Side-chain edits in a nanobody directed at a Pedobacter immunity protein

A lone phenylalanine, set on a strand among aliphatic, polar and acidic residues, distinguished the site examined on the target, an Immunity protein 35 domain-containing protein from Pedobacter. The binder was a 116-residue nanobody (VHH). Nothing was measured experimentally: all structures and binding effects were computational predictions.

Target sequence, possibly one domain of the protein: MRQLDLVTEELEAYLNEKYKYVDDSLVVLSDDTIDRGQYWLFFYINRKYLETNDLSDIIVGNAPIIINKLTGEKHTTGTVYSIEYYMNEYEKKLMR

Starting nanobody sequence: QVQLVESGGGLVQPRGSLRLSCAASGFTDNIFIMSWYRQAPGKEREMVSTIFINSGRTNYSDSVKGRFTISRDNAKNTVYLHMNSLKPEDTAVYYCNAATYASVPWGQGTQVTVSS

Modelled complex:
């Protein structure tokens, strides 16, 4: 079984491998993580916005990330539909 | 998408109180941060208070700490700004803002005027 704290740190590192902006980084909002039994749903945002509180610094496109507790597999949700829609679609896959 | 409607602004005497409301509608489960900003005449817009929707963690600008409180109604996708000990310096248009994964919608603003 995977531990939440370790998975959170690994996810944050993974997200920052792809985030290539000077003087900024991505932060997992660990207090907001949703536990759905078989998976976690993680939220994240950029550090610069958290520090400045300036809306010109905020990012979008930061779709929440699902991580399967058993396999560790990452699944990026999306920005077009509600988060409930993405969770329901993922859960349908788990039942198959 | 998400639409935001502010209410509760008005004219108030110094040291008075007001409660602002921001009602969200649309795809509201996509909202993960809600904030109040304000803009006084001739000044840039500034953050007043922020709430993280899932954790409930709050932040305040130094100018309002101890006087203002942000809160939300879990049943009604509504965020409040409880303003106490109002000063003339608090006179501004107050804007509600939400952060989603796709956009950062704003309300139209509500005027707060604290008589000098």
């Amino acid at each position: 079984m995977r531990q939440l704290d370790l998975v959170t740190e690994e996810l944050e590192a993974y997200l920052n491998e792809k985030y290539k902006y000077v003087d900024d980084s991505l932060v997992v909002l660990s207090d907001d993580t949703i536990d759905r039994g078989q998976y976690w749903l993680f939220f994240y945002i950029n550090r610069k916005y958290l520090e400045t509180n300036d809306l010109s610094d905020i990012i979008v496109g930061n779709a929440p990330i699902i991580i399967n507790k058993l396999t560790g597999e990452k699944h990026t949700t999306g920005t077009v539909y509600s988060i409930e829609y993405y969770m329901n679609e993922y859960e349908k896959k788990l039942m198959r | 998408q998400v639409q935001l409607v502010e209410s509760g602004g008005g004219l108030v005497q110094p040291r008075g109180s007001l409660r602002l409301s921001c009602a969200a509608s649309g795809f509201t489960d996509n909202i993960f941060i809600m904030s109040w900003y304000r803009q006084a005449p001739g000044k840039e817009r500034e953050m007043v208070s922020t709430i993280f929707i899932n954790s409930g963690r709050t932040n305040y600008s130094d100018s309002v700490k101890g006087r203002f409180t942000i809160s939300r109604d879990n049943a009604k996708n509504t965020v409040y700004l409880h303003m106490n000990s109002l000063k003339p310096e608090d006179t501004a248009v107050y804007y509600c803002n939400a952060a989603t994964y796709a956009s950062v919608p704003w309300g139209q603003g509500t005027q707060v005027t604290v008589s000098s």

Residues were numbered sequentially along each chain, without an antibody numbering scheme. In the starting model, the binder's CDR1 lay against target Leu29, Ile45 and the stretch from Tyr81 to Ile83. CDR2 met target Leu29, Asp31, Asp32 and Leu50, while CDR3 reached target Phe43, Thr79 and the segment from Leu55 to Pro64. Framework residues added contacts with target Asn53 and Leu55. Each variant was built on and compared with the incumbent, the best design up to that point, which was initially the starting sequence.

With threonine 100 to valine applied in CDR3, predicted binding to the target was reduced. Thr100 had only grazed target Val60 and Asn62, and the valine made no steady target contact. Binder Asp29 also lost its packing on target Ser82. The edit replaced a hydroxyl with a methyl group at nearly constant size, so the hydroxyl may have supported the loop, although the contacts did not establish a cause. The edit was discarded.

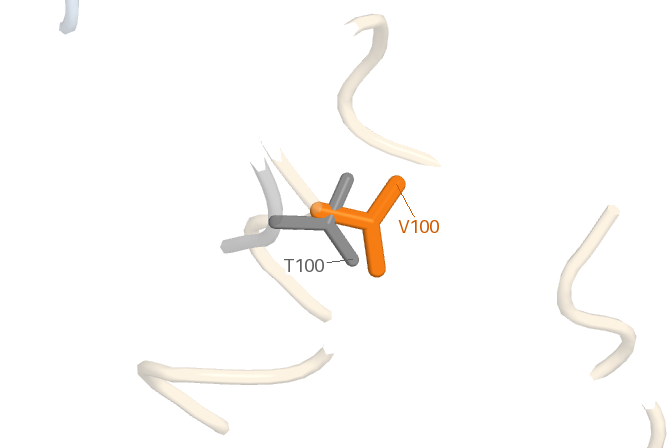
Threonine 100 to valine, with no target residue near enough to draw; close-ups show the old side chain in gray, the new one in orange and target residues in blue. In every panel, a dashed line is a polar contact in that particular model; the text counts only contacts that most of the models share.

When aspartate 29 to tyrosine was introduced into CDR1 of the incumbent, predicted binding was left essentially unchanged. The aspartate had packed on target Ser82 while lying close to the like charge of target Glu84. Tyrosine kept the packing and removed the charge, but its ring found no additional partner. The proximity of the acids therefore appeared to cost little, and Asp29 was retained.

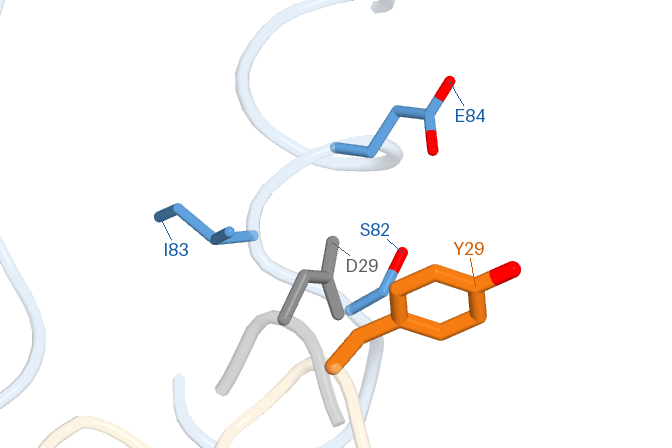
Aspartate 29 to tyrosine, shown with target Ser82, Ile83 and Glu84.

The computed binding call for alanine 99 to isoleucine, in CDR3, was no change. Alanine had scarcely reached target Ile58, whereas isoleucine packed on target Tyr49, Leu55 and Ile58, a hydrophobic group suited to a branched aliphatic side chain. However, binder Val104 lost its contact with Ile58, and binder Asp29 lost its contact with target Ser82. The new packing may largely have displaced existing packing, and the edit was not kept.

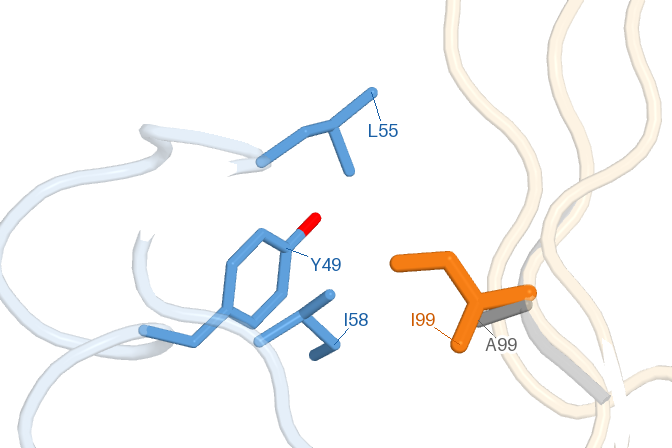
Alanine 99 to isoleucine, shown with target Tyr49, Leu55 and Ile58.

With isoleucine 33 to tyrosine applied in CDR1, binding was predicted to be greatly reduced. Ile33 had made marginal contact with target Ile45 and Tyr49. The variant could not be placed on the target with confidence, so no new contacts could be assigned. One plausible reading was that a lightly touching side chain did not imply room for a long, rigid ring. The incumbent stood.

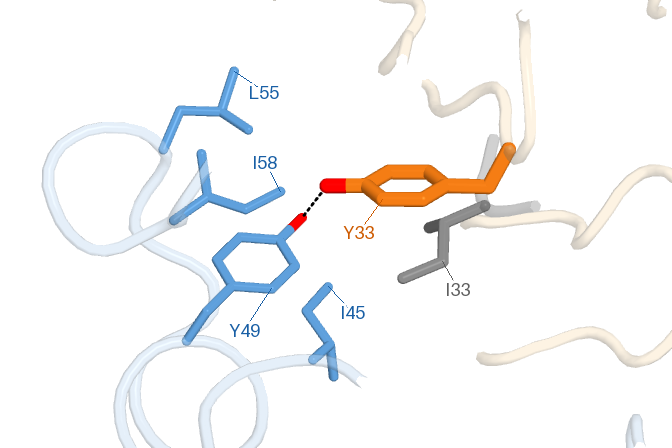
Isoleucine 33 to tyrosine, shown with target Ile45, Tyr49, Leu55 and Ile58.

When asparagine 54 to arginine was introduced into CDR2, modelled binding stayed about the same. Asparagine had packed only on target Asp32, and the longer arginine extended this packing to target Ile34 and Phe43. A positive side chain was chemically reasonable beside an aspartate, but no salt bridge was identified, and binder Asp29 again lost target Ser82. The wider contact brought no evident benefit, and the variant was set aside.

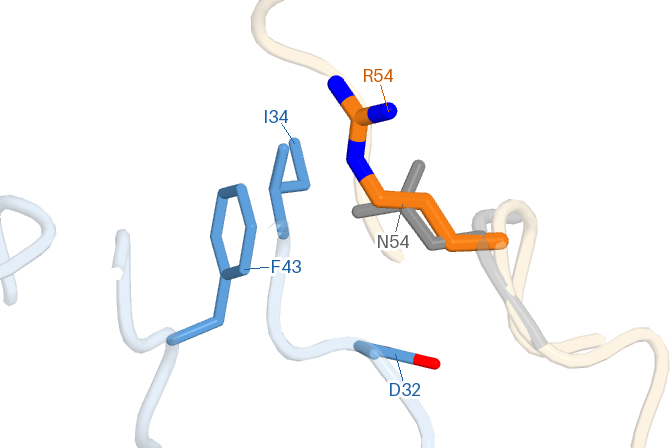
Asparagine 54 to arginine, shown with target Asp32, Ile34 and Phe43.

The computed call for phenylalanine 27 to tyrosine, serine 55 to alanine and asparagine 97 to aspartate, made together, was a large loss. In the incumbent, Phe27 of CDR1 had brushed target Val80, and Asn97 of CDR3 had packed on target Leu55. Ser55 of CDR2 had packed on target Asp31 and hydrogen-bonded to target Asp32 through both backbone and side chain. No reliable complex was obtained for the variant. Removing the serine hydroxyl or placing a charge against a leucine could each have been costly, but the effects were not separable, and all three edits were dropped.

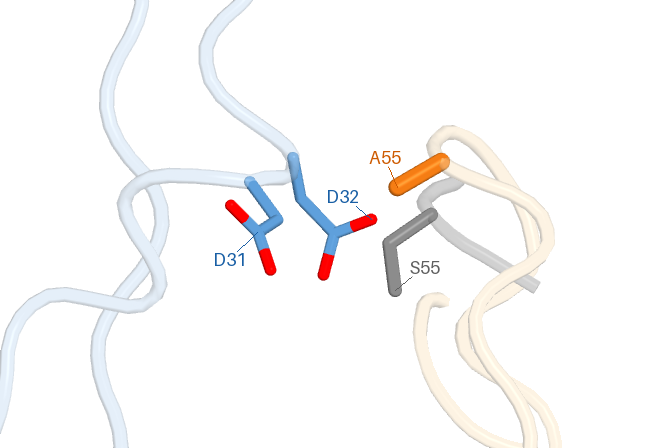
Serine 55 to alanine, shown with target Asp31 and Asp32.

With serine 35 to tyrosine applied in CDR1, expected binding was reduced. The small serine had only just touched target Tyr49, and the binding orientation of the variant was uncertain. The ring may have crowded the region where the binder met target Tyr49 and Leu55, although no dependable contacts were available to confirm this. Ser35 was retained.

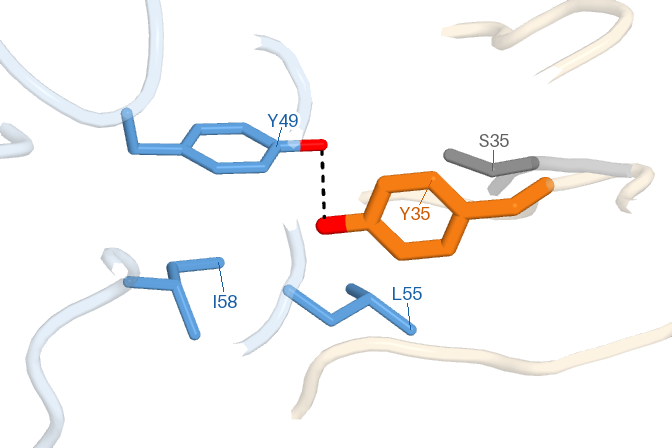
Serine 35 to tyrosine, shown with target Tyr49, Leu55 and Ile58.

When tyrosine 101 to lysine was introduced into CDR3, predicted binding was severely weakened. Tyr101 had packed on target Phe43, Asn62, Pro64 and Thr79, and its backbone had hydrogen-bonded to that of target Gly61. The lysine variant yielded no trustworthy placement. A long, positively charged side chain was probably a poor match for these uncharged surroundings, and the edit was rejected.

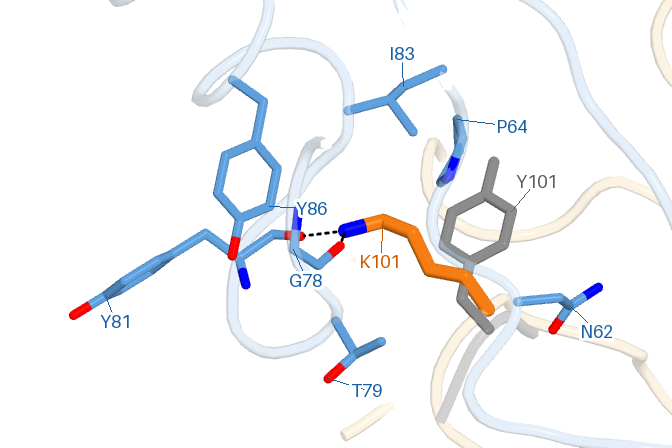
Tyrosine 101 to lysine, shown with target residues including Asn62, Pro64, Thr79 and Ile83.

The computed binding call for aspartate 29 to asparagine was no change. The neutral amide formed a hydrogen bond to target Glu84, replacing the like-charge pairing, but no longer packed on target Ser82. As with tyrosine, neutralizing this position offered no apparent advantage, and the incumbent was unchanged.

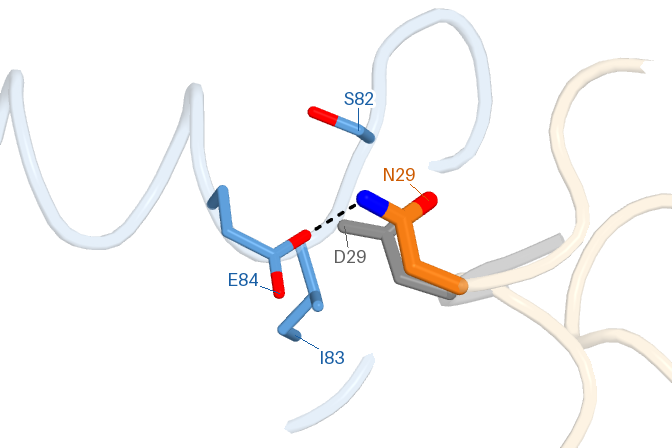
Aspartate 29 to asparagine, shown with target Ser82, Ile83 and Glu84.

With valine 104 to tyrosine applied in CDR3, modelled binding was reduced. Valine had packed on target Leu55 and Ile58. Tyrosine kept Ile58, reached target Val60 and hydrogen-bonded to the backbone of target Ile59, but gave up Leu55. A compact aliphatic group may have fitted this hydrophobic patch better, although the added contacts left the result only partly explained. Val104 was retained.

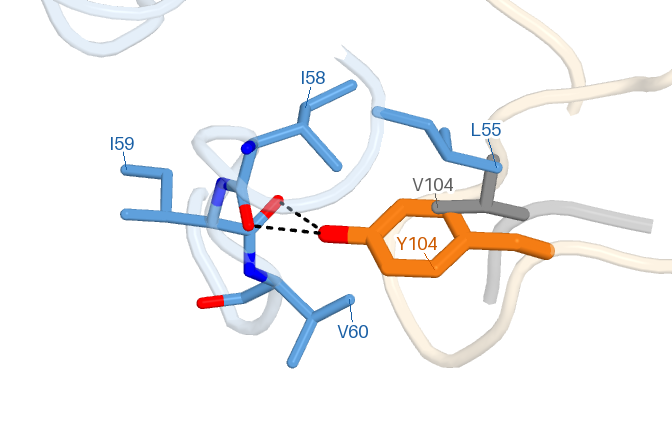
Valine 104 to tyrosine, shown with target Leu55, Ile58, Ile59 and Val60.

When threonine 100 to valine, alanine 102 to valine and valine 104 to leucine were introduced together into CDR3, predicted binding was greatly weakened. Thr100 had lightly touched target Val60 and Asn62, Ala102 had lightly touched Val60 and Thr79, and Val104 had rested on Leu55 and Ile58. The variant had no dependable bound arrangement. Valine 100 had been unfavorable alone, and added bulk at the other positions may have compounded its effect. None of the edits was kept.

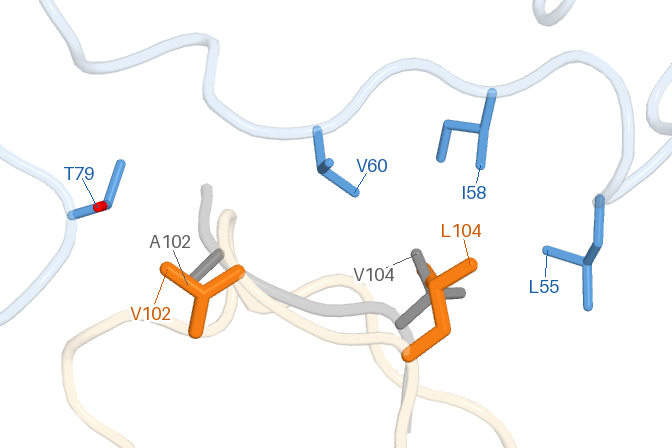
Valine 104 to leucine and alanine 102 to valine, shown with target Leu55, Ile58, Val60 and Thr79.

The computed call for phenylalanine 32 to asparagine, serine 55 to tyrosine and tyrosine 101 to arginine, one edit in each CDR, was a large loss. The edits removed the ring that had packed on target Leu29 and Ile45, replaced the serine bonded to target Asp32, and again put a long cation at position 101. The complex could not be modelled confidently. The result agreed with that for lysine 101, but could not be assigned to arginine alone, and the incumbent stood.

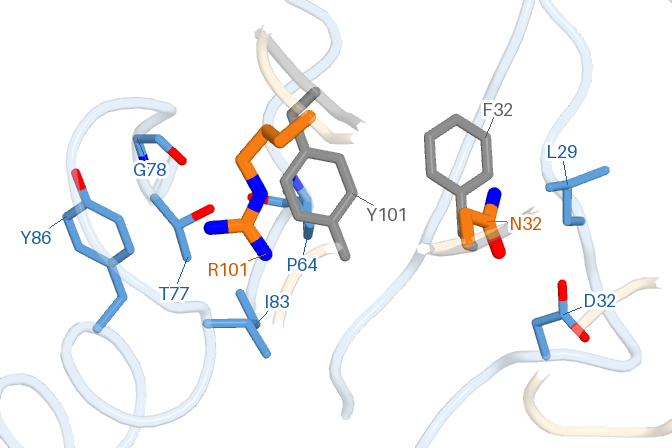
Tyrosine 101 to arginine and phenylalanine 32 to asparagine, laid onto the earlier design's pose and shown with target residues including Leu29, Asp32, Pro64 and Ile83.

With tyrosine 101 to alanine applied, predicted binding was greatly enhanced. Alanine preserved the backbone hydrogen bond to target Gly61 and the packing on target Asn62, while relinquishing Phe43, Pro64 and Thr79. Binder Phe32 now packed on target Phe43, Asn62 and Pro64, and binder Asp29 lost target Ser82. The tyrosine, despite its extensive contacts, may have prevented the loops from settling closely against the target. Together with the lysine result, this suggested that position 101 served best as a backbone anchor with a small, uncharged side chain. The variant became the incumbent.

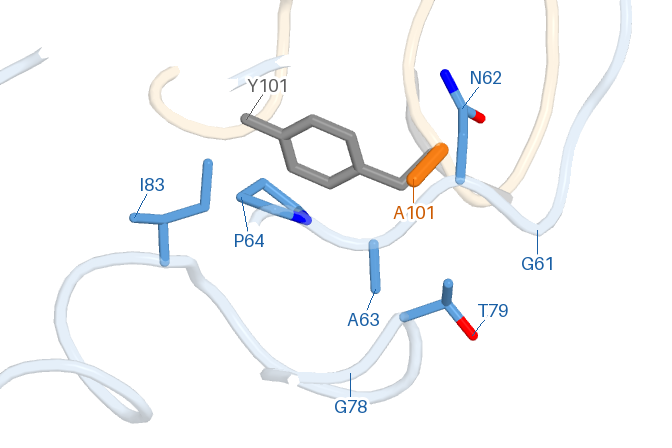
Tyrosine 101 to alanine, shown with target residues including Gly61, Asn62, Pro64 and Thr79.

When phenylalanine 27 to methionine, phenylalanine 32 to asparagine and asparagine 54 to threonine were introduced into this incumbent, modelled binding was sharply weakened. Phe27 had by now been packing on target Tyr81 and Ser82, and methionine kept only Tyr81. Asn32 retained target Phe43 but lost Asn62 and Pro64, while Thr54 packed on target Asp32 as asparagine had. Binder Asp29 regained target Ser82. Thinner CDR1 packing or a polar amide against Phe43 might have contributed, but no edit was isolated. All three were discarded.

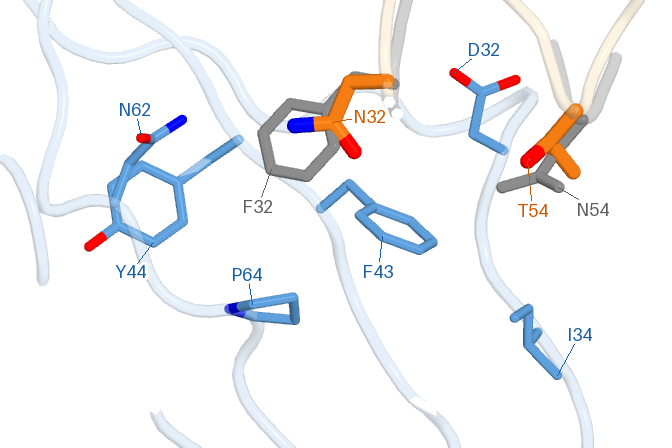
Phenylalanine 32 to asparagine and asparagine 54 to threonine, shown with target residues including Asp32, Ile34, Phe43, Asn62 and Pro64.

The computed binding call for asparagine 30 to methionine, phenylalanine 32 to threonine and asparagine 54 to arginine was a gain. Asn30 of CDR1 had hydrogen-bonded to the backbone of target Tyr81 and Ile83 and packed on Ser82, whereas methionine packed on target Thr79. Thr32 kept only target Phe43, and Arg54 spanned target Asp32, Ile34 and Phe43. Binder Asp29 packed on Ser82 and Ile83 and hydrogen-bonded to the backbone of Ile83 and Glu84, possibly compensating for the bonds lost at position 30.

Since Thr32 shed the same contacts as Asn32 had, the aromatic ring was apparently dispensable in this combination. Arg54 had been neutral alone in the starting design, and credit could not be given to any single edit. All three were carried forward with Ala101 as the new incumbent.

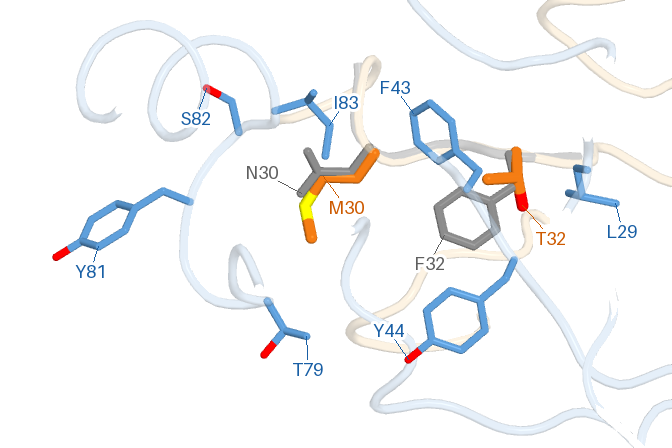
Asparagine 30 to methionine and phenylalanine 32 to threonine, shown with target residues including Phe43, Thr79, Tyr81, Ser82 and Ile83.

With aspartate 29 to glutamate, serine 35 to tryptophan and serine 103 to alanine applied, expected binding was greatly reduced. Glu29 still packed on target Ile83 and remained near the like charge of Glu84, but lost Ser82 and the backbone hydrogen bonds. Trp35 hydrogen-bonded to target Tyr49 and packed on Tyr49, Leu55 and Ile58, while framework Tyr37 lost its hydrogen bonds to Tyr49 and the backbone of target Asn53. Ala103 of CDR3, like serine, merely skimmed target Val60. Binder Ala101 gained target Thr79 as binder Met30 lost it. Crowding by the tryptophan would have been consistent with the tyrosine 35 result, but the glutamate was also suspect. The variant was rejected.

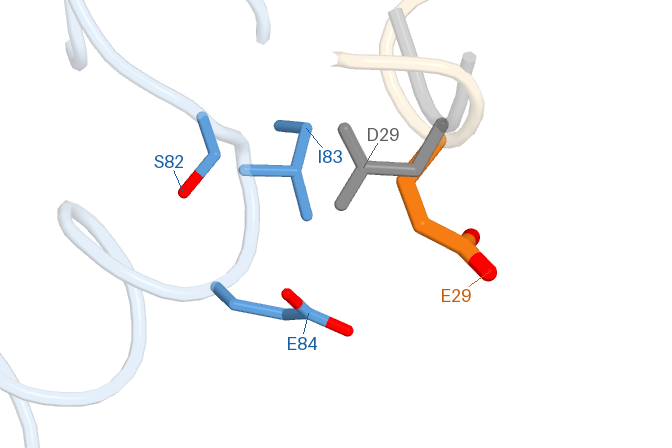
Aspartate 29 to glutamate, shown with target Ser82, Ile83 and Glu84.

When phenylalanine 27 to glutamine was introduced into the incumbent, predicted binding was left essentially unchanged. Glutamine kept the packing on target Tyr81, lost Ser82 and added a hydrogen bond to the backbone of target Val80. The polar bond may have offset the reduced packing, suggesting that a ring was not essential here. Phe27 was retained.

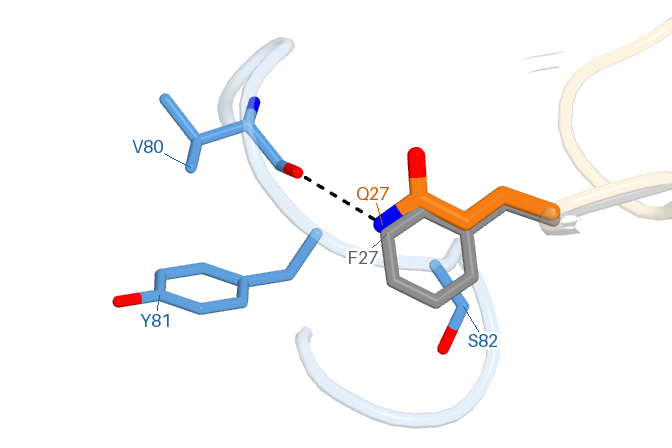
Phenylalanine 27 to glutamine, shown with target Val80, Tyr81 and Ser82.

The computed call for phenylalanine 27 to histidine, isoleucine 33 to leucine and serine 55 to aspartate was a large loss. His27 preserved packing on target Tyr81 and Ser82 and bonded to the Val80 backbone. Leu33 packed on target Tyr49, where isoleucine had only skirted Ile45, Tyr49 and Leu50. Asp55 still packed on target Asp31, but lost the backbone hydrogen bond to Asp32 and placed a negative charge beside both aspartates. Elsewhere, binder Thr32 lost target Phe43, binder Tyr37 lost its bond to Tyr49, and binder Val104 regained target Leu55. Charge repulsion was a plausible but unisolated cause, and the incumbent stood.

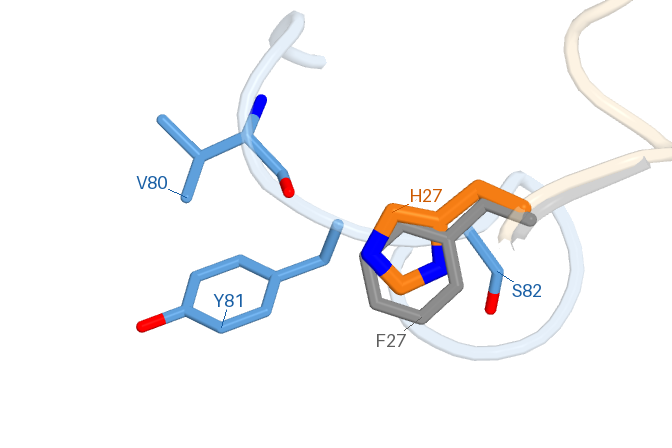
Phenylalanine 27 to histidine, shown with target Val80, Tyr81 and Ser82.

The best design overall combined tyrosine 101 to alanine with asparagine 30 to methionine, phenylalanine 32 to threonine and asparagine 54 to arginine. Its interface was modelled with confidence, and its predicted binding was far better than that of the start.

Final nanobody sequence: QVQLVESGGGLVQPRGSLRLSCAASGFTDMITIMSWYRQAPGKEREMVSTIFIRSGRTNYSDSVKGRFTISRDNAKNTVYLHMNSLKPEDTAVYYCNAATAASVPWGQGTQVTVSS

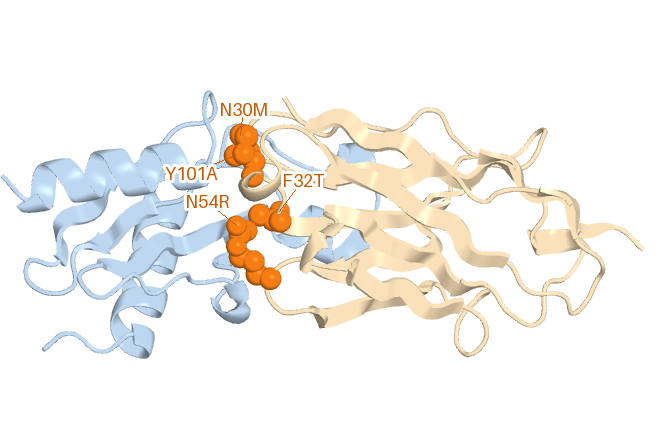
The whole final complex, with the target in pale blue, the binder in pale orange and the side chains that differ from the start as orange spheres.

Against this target, the predictions favored above all a small, uncharged residue at binder position 101, with its backbone bonded to target Gly61. In the preferred design, Thr32 and Arg54 shared target Phe43 and Met30 met target Thr79, although these edits were supported only as a set. Phe27, for which glutamine could substitute, lay on target Tyr81, and the short Asp29 bonded to the backbone of target Ile83 and Glu84. The small, neutral Ser55 faced target Asp31 and Asp32, and every variant that replaced it fared much worse, though always alongside other edits. Hydrophobic packing came from binder Phe52 on target Leu29 and Leu50, Val104 on target Ile58, and Tyr37 and Trp106 on target Leu55, with Tyr37 also bonding to target Tyr49 and Asn53.

The predictions disfavored a long cation at binder position 101, tyrosine at 33, 35 or 104, and valine at 100. Less certainly, they argued against an acid at 55, tryptophan at 35 and a longer acid at 29. Overall, they favored compact side chains that preserved backbone hydrogen bonds over larger ones that simply touched more of the target.